The surface of Clostridium beijerinckii FliW that this nanobody covers is mostly loops, with a patch of aromatic and aliphatic side chains alongside several acidic ones.

Target sequence: MKFISKVHGEITYDEKNIIIFNKGILGFDELKRFILIELEEYEPFKLLHSLEDDGVGLIVTSPYDFFEDYELKLSEDIINNLKIEMPKDVMVITTITLNSEAKKITTNLQGPIIINISNNLGEQIILDNSKYKIKQPLIGE

Starting nanobody: QLQLVESGGGLVQAGGSMRLSCAASRNIASGGMGWHRQAPGKQRELVAKILIVIISYADSVKGRFTISRDNTKNTVYLQMNSLKVEDTAVYYCAALDLYPLETYWGQGTQVTVSS

Modelled complex:
Amino acid sequence: MKFISKVHGEITYDEKNIIIFNKGILGFDELKRFILIELEEYEPFKLLHSLEDDGVGLIVTSPYDFFEDYELKLSEDIINNLKIEMPKDVMVITTITLNSEAKKITTNLQGPIIINISNNLGEQIILDNSKYKIKQPLIGE
Amino acid sequence: QLQLVESGGGLVQAGGSMRLSCAASRNIASGGMGWHRQAPGKQRELVAKILIVIISYADSVKGRFTISRDNTKNTVYLQMNSLKVEDTAVYYCAALDLYPLETYWGQGTQVTVSS
Repeated sequence: MKFISKVHGEITYDEKNIIIFNKGILGFDELKRFILIELEEYEPFKLLHSLEDDGVGLIVTSPYDFFEDYELKLSEDIINNLKIEMPKDVMVITTITLNSEAKKITTNLQGPIIINISNNLGEQIILDNSKYKIKQPLIGE
Repeated sequence: QLQLVESGGGLVQAGGSMRLSCAASRNIASGGMGWHRQAPGKQRELVAKILIVIISYADSVKGRFTISRDNTKNTVYLQMNSLKVEDTAVYYCAALDLYPLETYWGQGTQVTVSS
């Protein structure tokens, strides 16, 4: 399958890797169908791109690659909505906000995206823990 | 368009050191830069890269090679120590853009390690 992004150019994807966000993502409530693309030369960063808006593509990463103490507890609602049966079903990603200065690049630790990798259902949640920032710098200062 | 200018290659004896430089024609701080190499009769392989804040090395060069970046000069460096004959290759600078997803290549510089 092929898709042309206004931002990222031509993207090849497998239809079985489509992720459904029944509630959309914050700022894009109407967009439901996304693809998560592994970027071999861009590890550990990935591309989460809408299939419904060719201008909406987000750079994402695993927060655990940068913040070893990062913790979250999933509510019963999220577990039920995503049909999570085992801890290994869960992938956690956070969005990256790019900046021309590397020390100003941030990730949203307050609003992680939860994906059940067994059924490709996803939901973005908002943590109520005040220690996690929406604009957490990737470079520790 | 992005232009990459490599320098620093040449002939060196085994056990020696060499430093490669690659200057980019514009700032790509939100992307990445790195080095690949291609030995005669082999496929091009990653040597080292910096992507945003993540530094990666090929296993064959860990502990001997060091990649660094000077964002004020849009320049990436590869310090190569304890060189081996197996390190003989053409070394290519690469720049990794995110918007669009594109990789730019330099012309390459020959590194020859003599026994």

The structures and binding effects here, however plausible, are computed predictions, not measurements. Numbering runs sequentially along each chain.

At the start, CDR2 lies against target Y42, P44, F45 and F66, CDR3 covers target V7, H8, L39 and Y42, and CDR1 touches target L98. Mutations are always in the binder, each made on the working design, meaning the best so far.

With L to M at position 98, the binder is predicted to bind less readily. This CDR3 leucine rests on target Y42 and L98 and makes a backbone hydrogen bond to target H8. The variant can't be placed reliably, so the flexible methionine may be a poor anchor for this version of the loop.

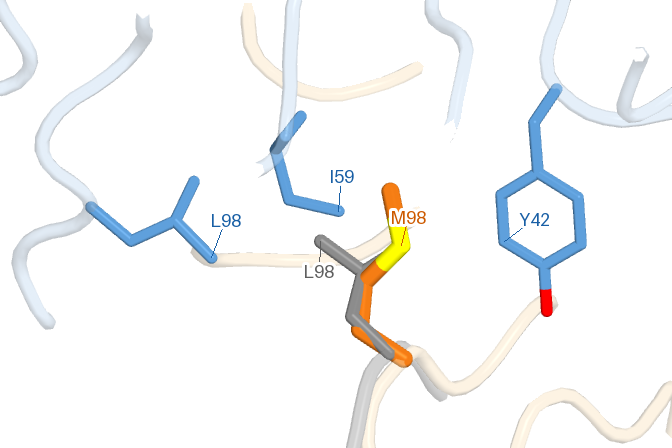
L to M at position 98, with the old side chain gray, the new one orange, and target Y42, I59 and L98 blue. Throughout, dashed lines are the polar contacts of just the one model drawn; the text counts only contacts that most of the models share.

L to Q at position 101: likely a far poorer binder than the working design. The leucine nestles against target H8, L39 and Y42, while glutamine leaves no convincing binding arrangement. A polar amide probably pays too much to shed its water there.

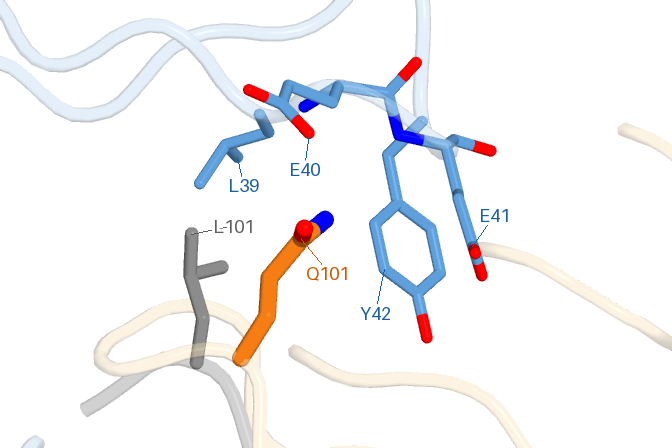
L to Q at position 101 near target L39, E41 and Y42, with the old binder overlaid on the new.

Incorporating L to I at position 51, I to K at position 54 and Y to M at position 99 is expected to leave affinity about the same. I51 keeps target Y42 and F45, and K54 keeps target P44 and F66, perhaps through its hydrocarbon stem. M99 retains target V7 but loses H8 and L98, while binder A29 picks up target A102. Gains and losses may cancel, and the starting design stays.

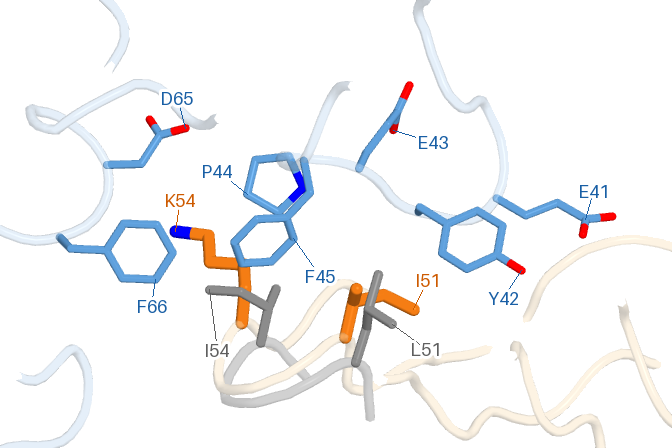
L to I at position 51 and I to K at position 54, beside target Y42, P44, F45 and F66.

Basically, combining L to I at position 51, Y to M at position 99 and P to T at position 100 nudges predicted binding slightly upward. I51 holds the same aromatic pair, M99 keeps only target L98, and T100 just grazes target V7 and H8. Binder I52 and L98 gain target I139 and F45 respectively, which may outweigh a lost hydrogen bond to target H8. No single mutation can be credited, and all three enter the working design.

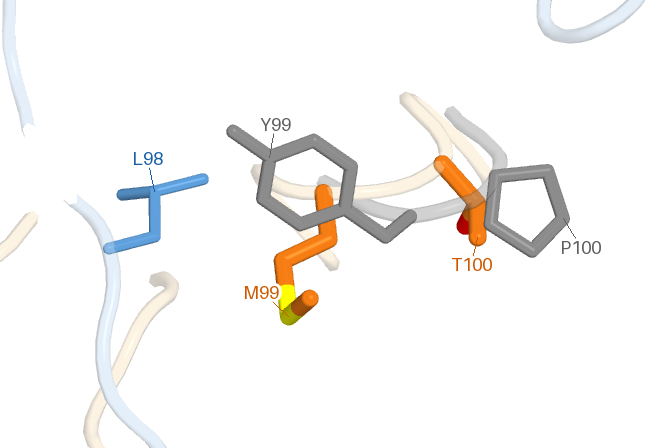
Y to M at position 99 and P to T at position 100 near target L98, with the old binder overlaid on the new.

Swap L to Y at position 96, and the modelled binder binds more readily. Leucine touches only target Y42, whereas tyrosine also reaches E41, and binder S30 gains a hydrogen bond to the backbone of target N99. A broad ring with a polar tip plausibly suits this part aromatic, part acidic spot. Y96 is carried forward.

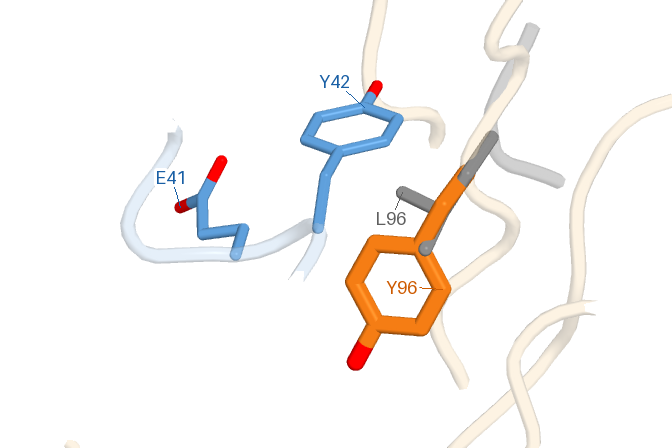
L to Y at position 96, beside target E41 and Y42.

A to Q at position 29: predicted to be on par with the working design. Glutamine keeps alanine's contacts with target S100, E101 and A102 and adds a hydrogen bond to the E101 backbone. Binder S30 loses target L98, possibly offsetting that, and the variant is set aside.

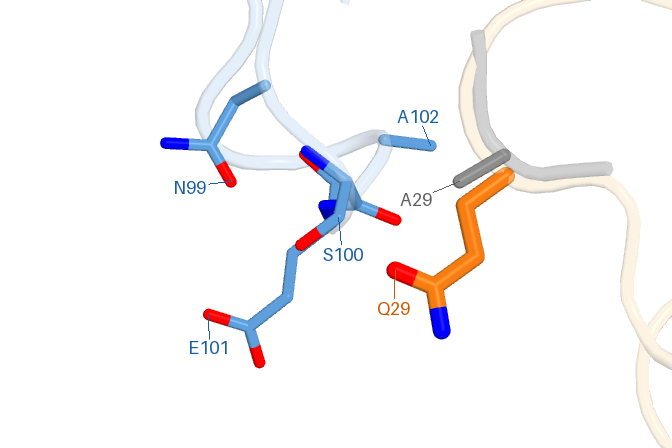
A to Q at position 29, along target N99 to A102.

Incorporating L to I at position 101 and T to V at position 103 is expected to reduce affinity. I101 keeps target L39 and Y42 but loses H8, and valine lacks the hydroxyl that lets threonine hydrogen-bond to target Y42. Either loss could be responsible, and a new salt bridge from binder K49 to target E41 apparently can't compensate.

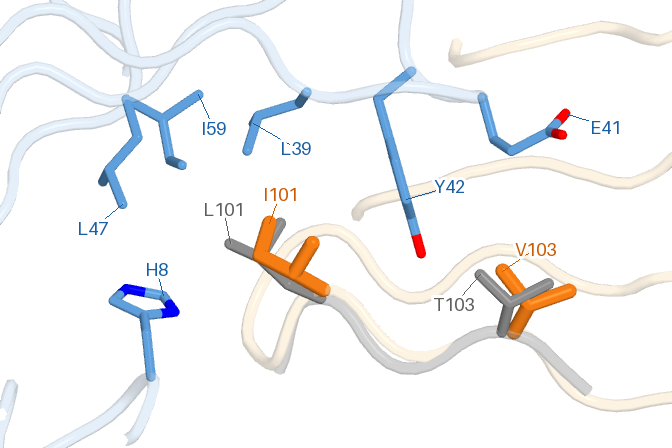
L to I at position 101 and T to V at position 103, among target H8, L39, E41 and Y42.

Basically, I to N at position 51 pushes predicted binding sharply downward. Isoleucine lies against target F45, and with asparagine the complex can't be modelled with confidence. The likely problem is a small polar group facing a greasy ring.

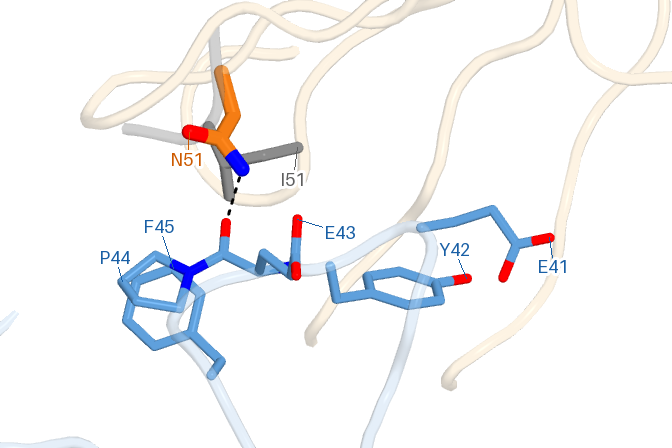
I to N at position 51, beside target E41 to F45.

With D to L at position 97, the binder is predicted to bind as before. Both residues hydrogen-bond to target Y42 through their backbone, which probably explains why the side chain matters so little. Aspartate stays.

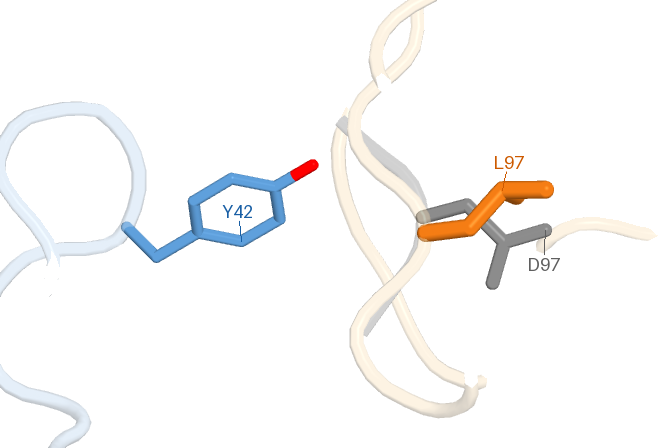
D to L at position 97, next to target Y42.

L to M at position 98 plus M to R at position 99: likely level with the working design. M98 keeps target Y42, F45 and L98, and R99 still leans on target L98. Binder K49 gains a salt bridge to target E41 while CDR1 trades some contacts for another. Neither mutation is kept from this variant.

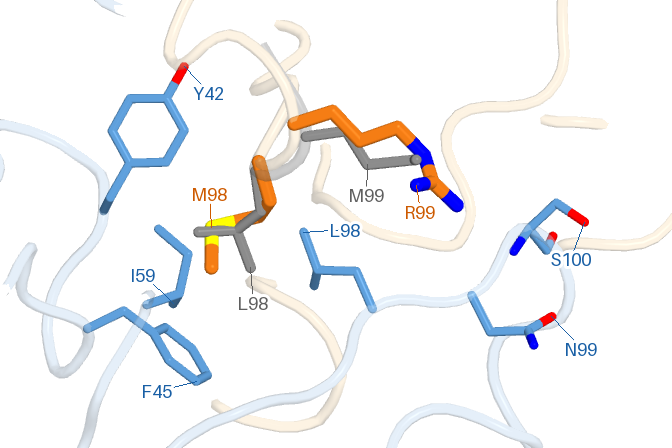
L to M at position 98 and M to R at position 99, near target Y42, F45 and L98.

Incorporating I to Y at position 54 is expected to boost affinity slightly. Both side chains meet target P44, D65 and F66, so no new partner explains it, though a flat ring may fit better against proline and phenylalanine. Y54 joins the working design.

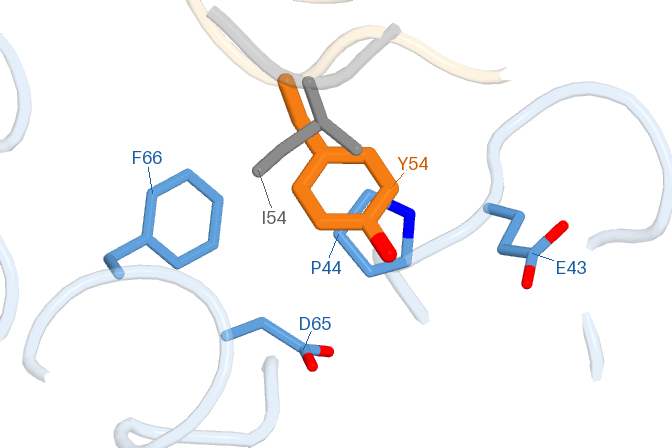
I to Y at position 54, beside target P44, D65 and F66.

On its own, M to R at position 99 pushes computed binding slightly upward. Either residue touches just target L98, so the contacts don't account for the gain. A positive charge may suit the generally acidic target. R99 is kept.

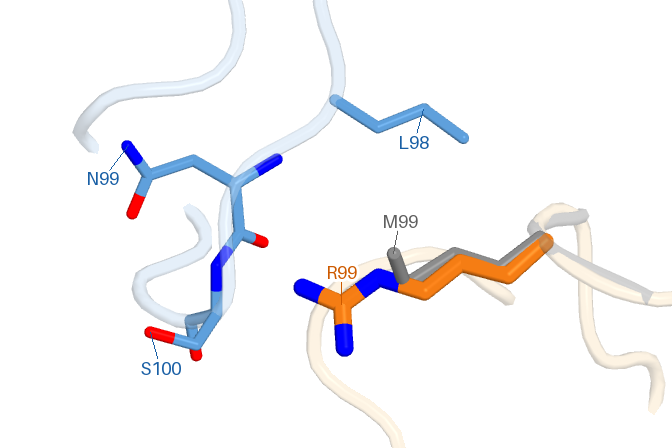
M to R at position 99, near target L98, N99 and S100.

Put L to M at position 98 into this background, and predicted binding is about unchanged. Methionine holds target Y42, F45 and L98, and binder L101 gains target L47, but binder A29 loses its contacts. Leucine stays. The same mutation hurts the starting design, so tolerance here seems to depend on the surrounding residues.

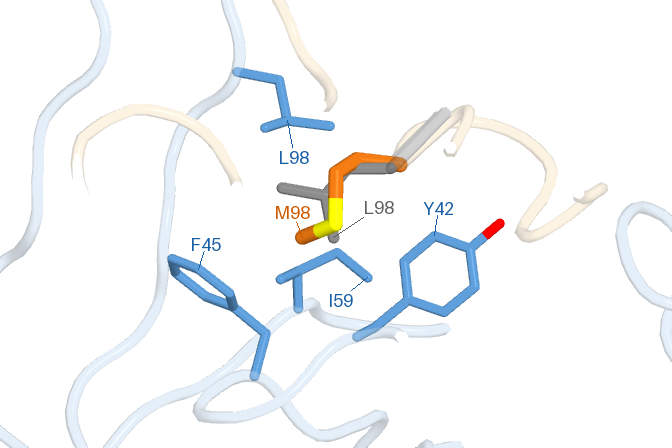
L to M at position 98, among target Y42, F45, I59 and L98.

R to L at position 99: predicted to be a poorer binder than the working design. Leucine still touches target L98, so no lost contact explains the drop. It fits the idea that arginine's charge or reach is worth more here than extra hydrophobicity.

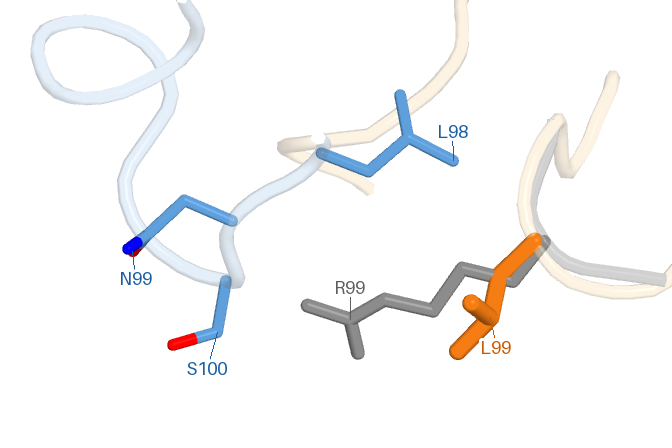
R to L at position 99, near target L98, N99 and S100.

Incorporating A to Q at position 29 and S to T at position 56 is expected to raise affinity. Q29 gives up target S100 and E101 but stays on A102 and hydrogen-bonds to its backbone, while binder N27 bonds to the backbone of target S100. Position 56 has no lasting target contact either way. Since glutamine alone is neutral in an earlier background, T56 or the intervening mutations may help indirectly. Both mutations are adopted.

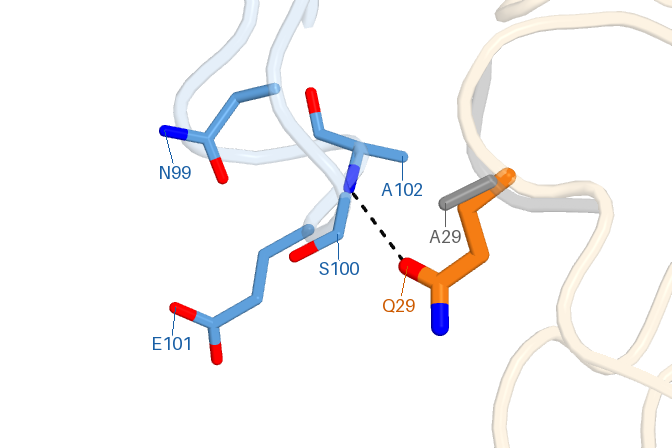
A to Q at position 29, along target N99 to A102.

Basically, reverting Q to A at position 29, Y to I at position 54 and R to M at position 99 pushes predicted binding far downward. Hydrogen bonds to target A102, S100 and Y42 disappear, although I54 keeps the same partners and M99 rests on target L98. The blame can't be divided, but T56 evidently doesn't sustain the gains without these three. The working design stands.

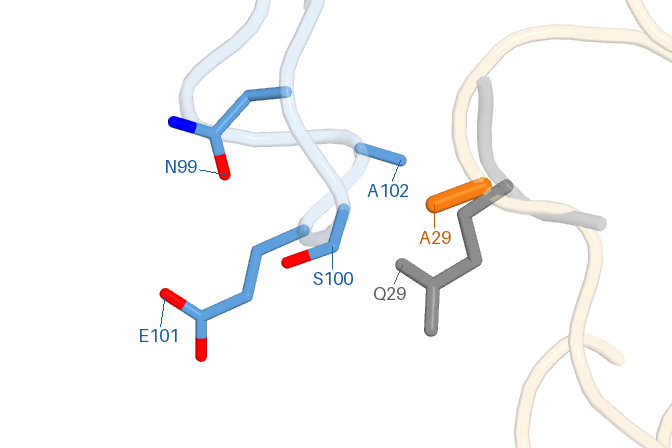
Q to A at position 29, along target N99 to A102.

The best design overall carries Q29, I51, Y54, T56, Y96, R99 and T100, and is predicted to bind far better than the start.

Final sequence: QLQLVESGGGLVQAGGSMRLSCAASRNIQSGGMGWHRQAPGKQRELVAKIIIVYITYADSVKGRFTISRDNTKNTVYLQMNSLKVEDTAVYYCAAYDLRTLETYWGQGTQVTVSS

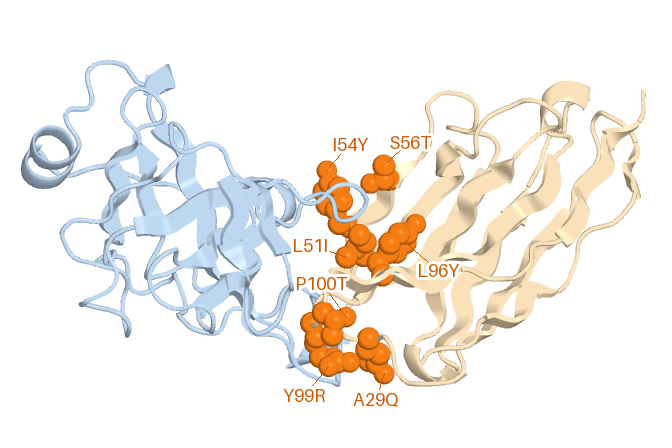
The whole final complex, with the target pale blue, the binder pale orange and side chains that differ from the start as orange spheres.

For this target, the predictions favor a hydrophobic core around target Y42 and F45: aliphatic residues at binder positions 51, 52, 98 and 101, with tyrosine at 96. Tyrosine at 54 is slightly preferred over isoleucine against target P44 and F66. Around that core, they favor arginine at 99 and polar CDR1 residues that hydrogen-bond to the backbone of target N99, S100 and A102, including Q29 in the company of T56. Position 97 accepts aspartate or leucine. Above all, they argue against polar amides at 51 and 101, and also against leucine at 99 and the pairing of I101 with V103.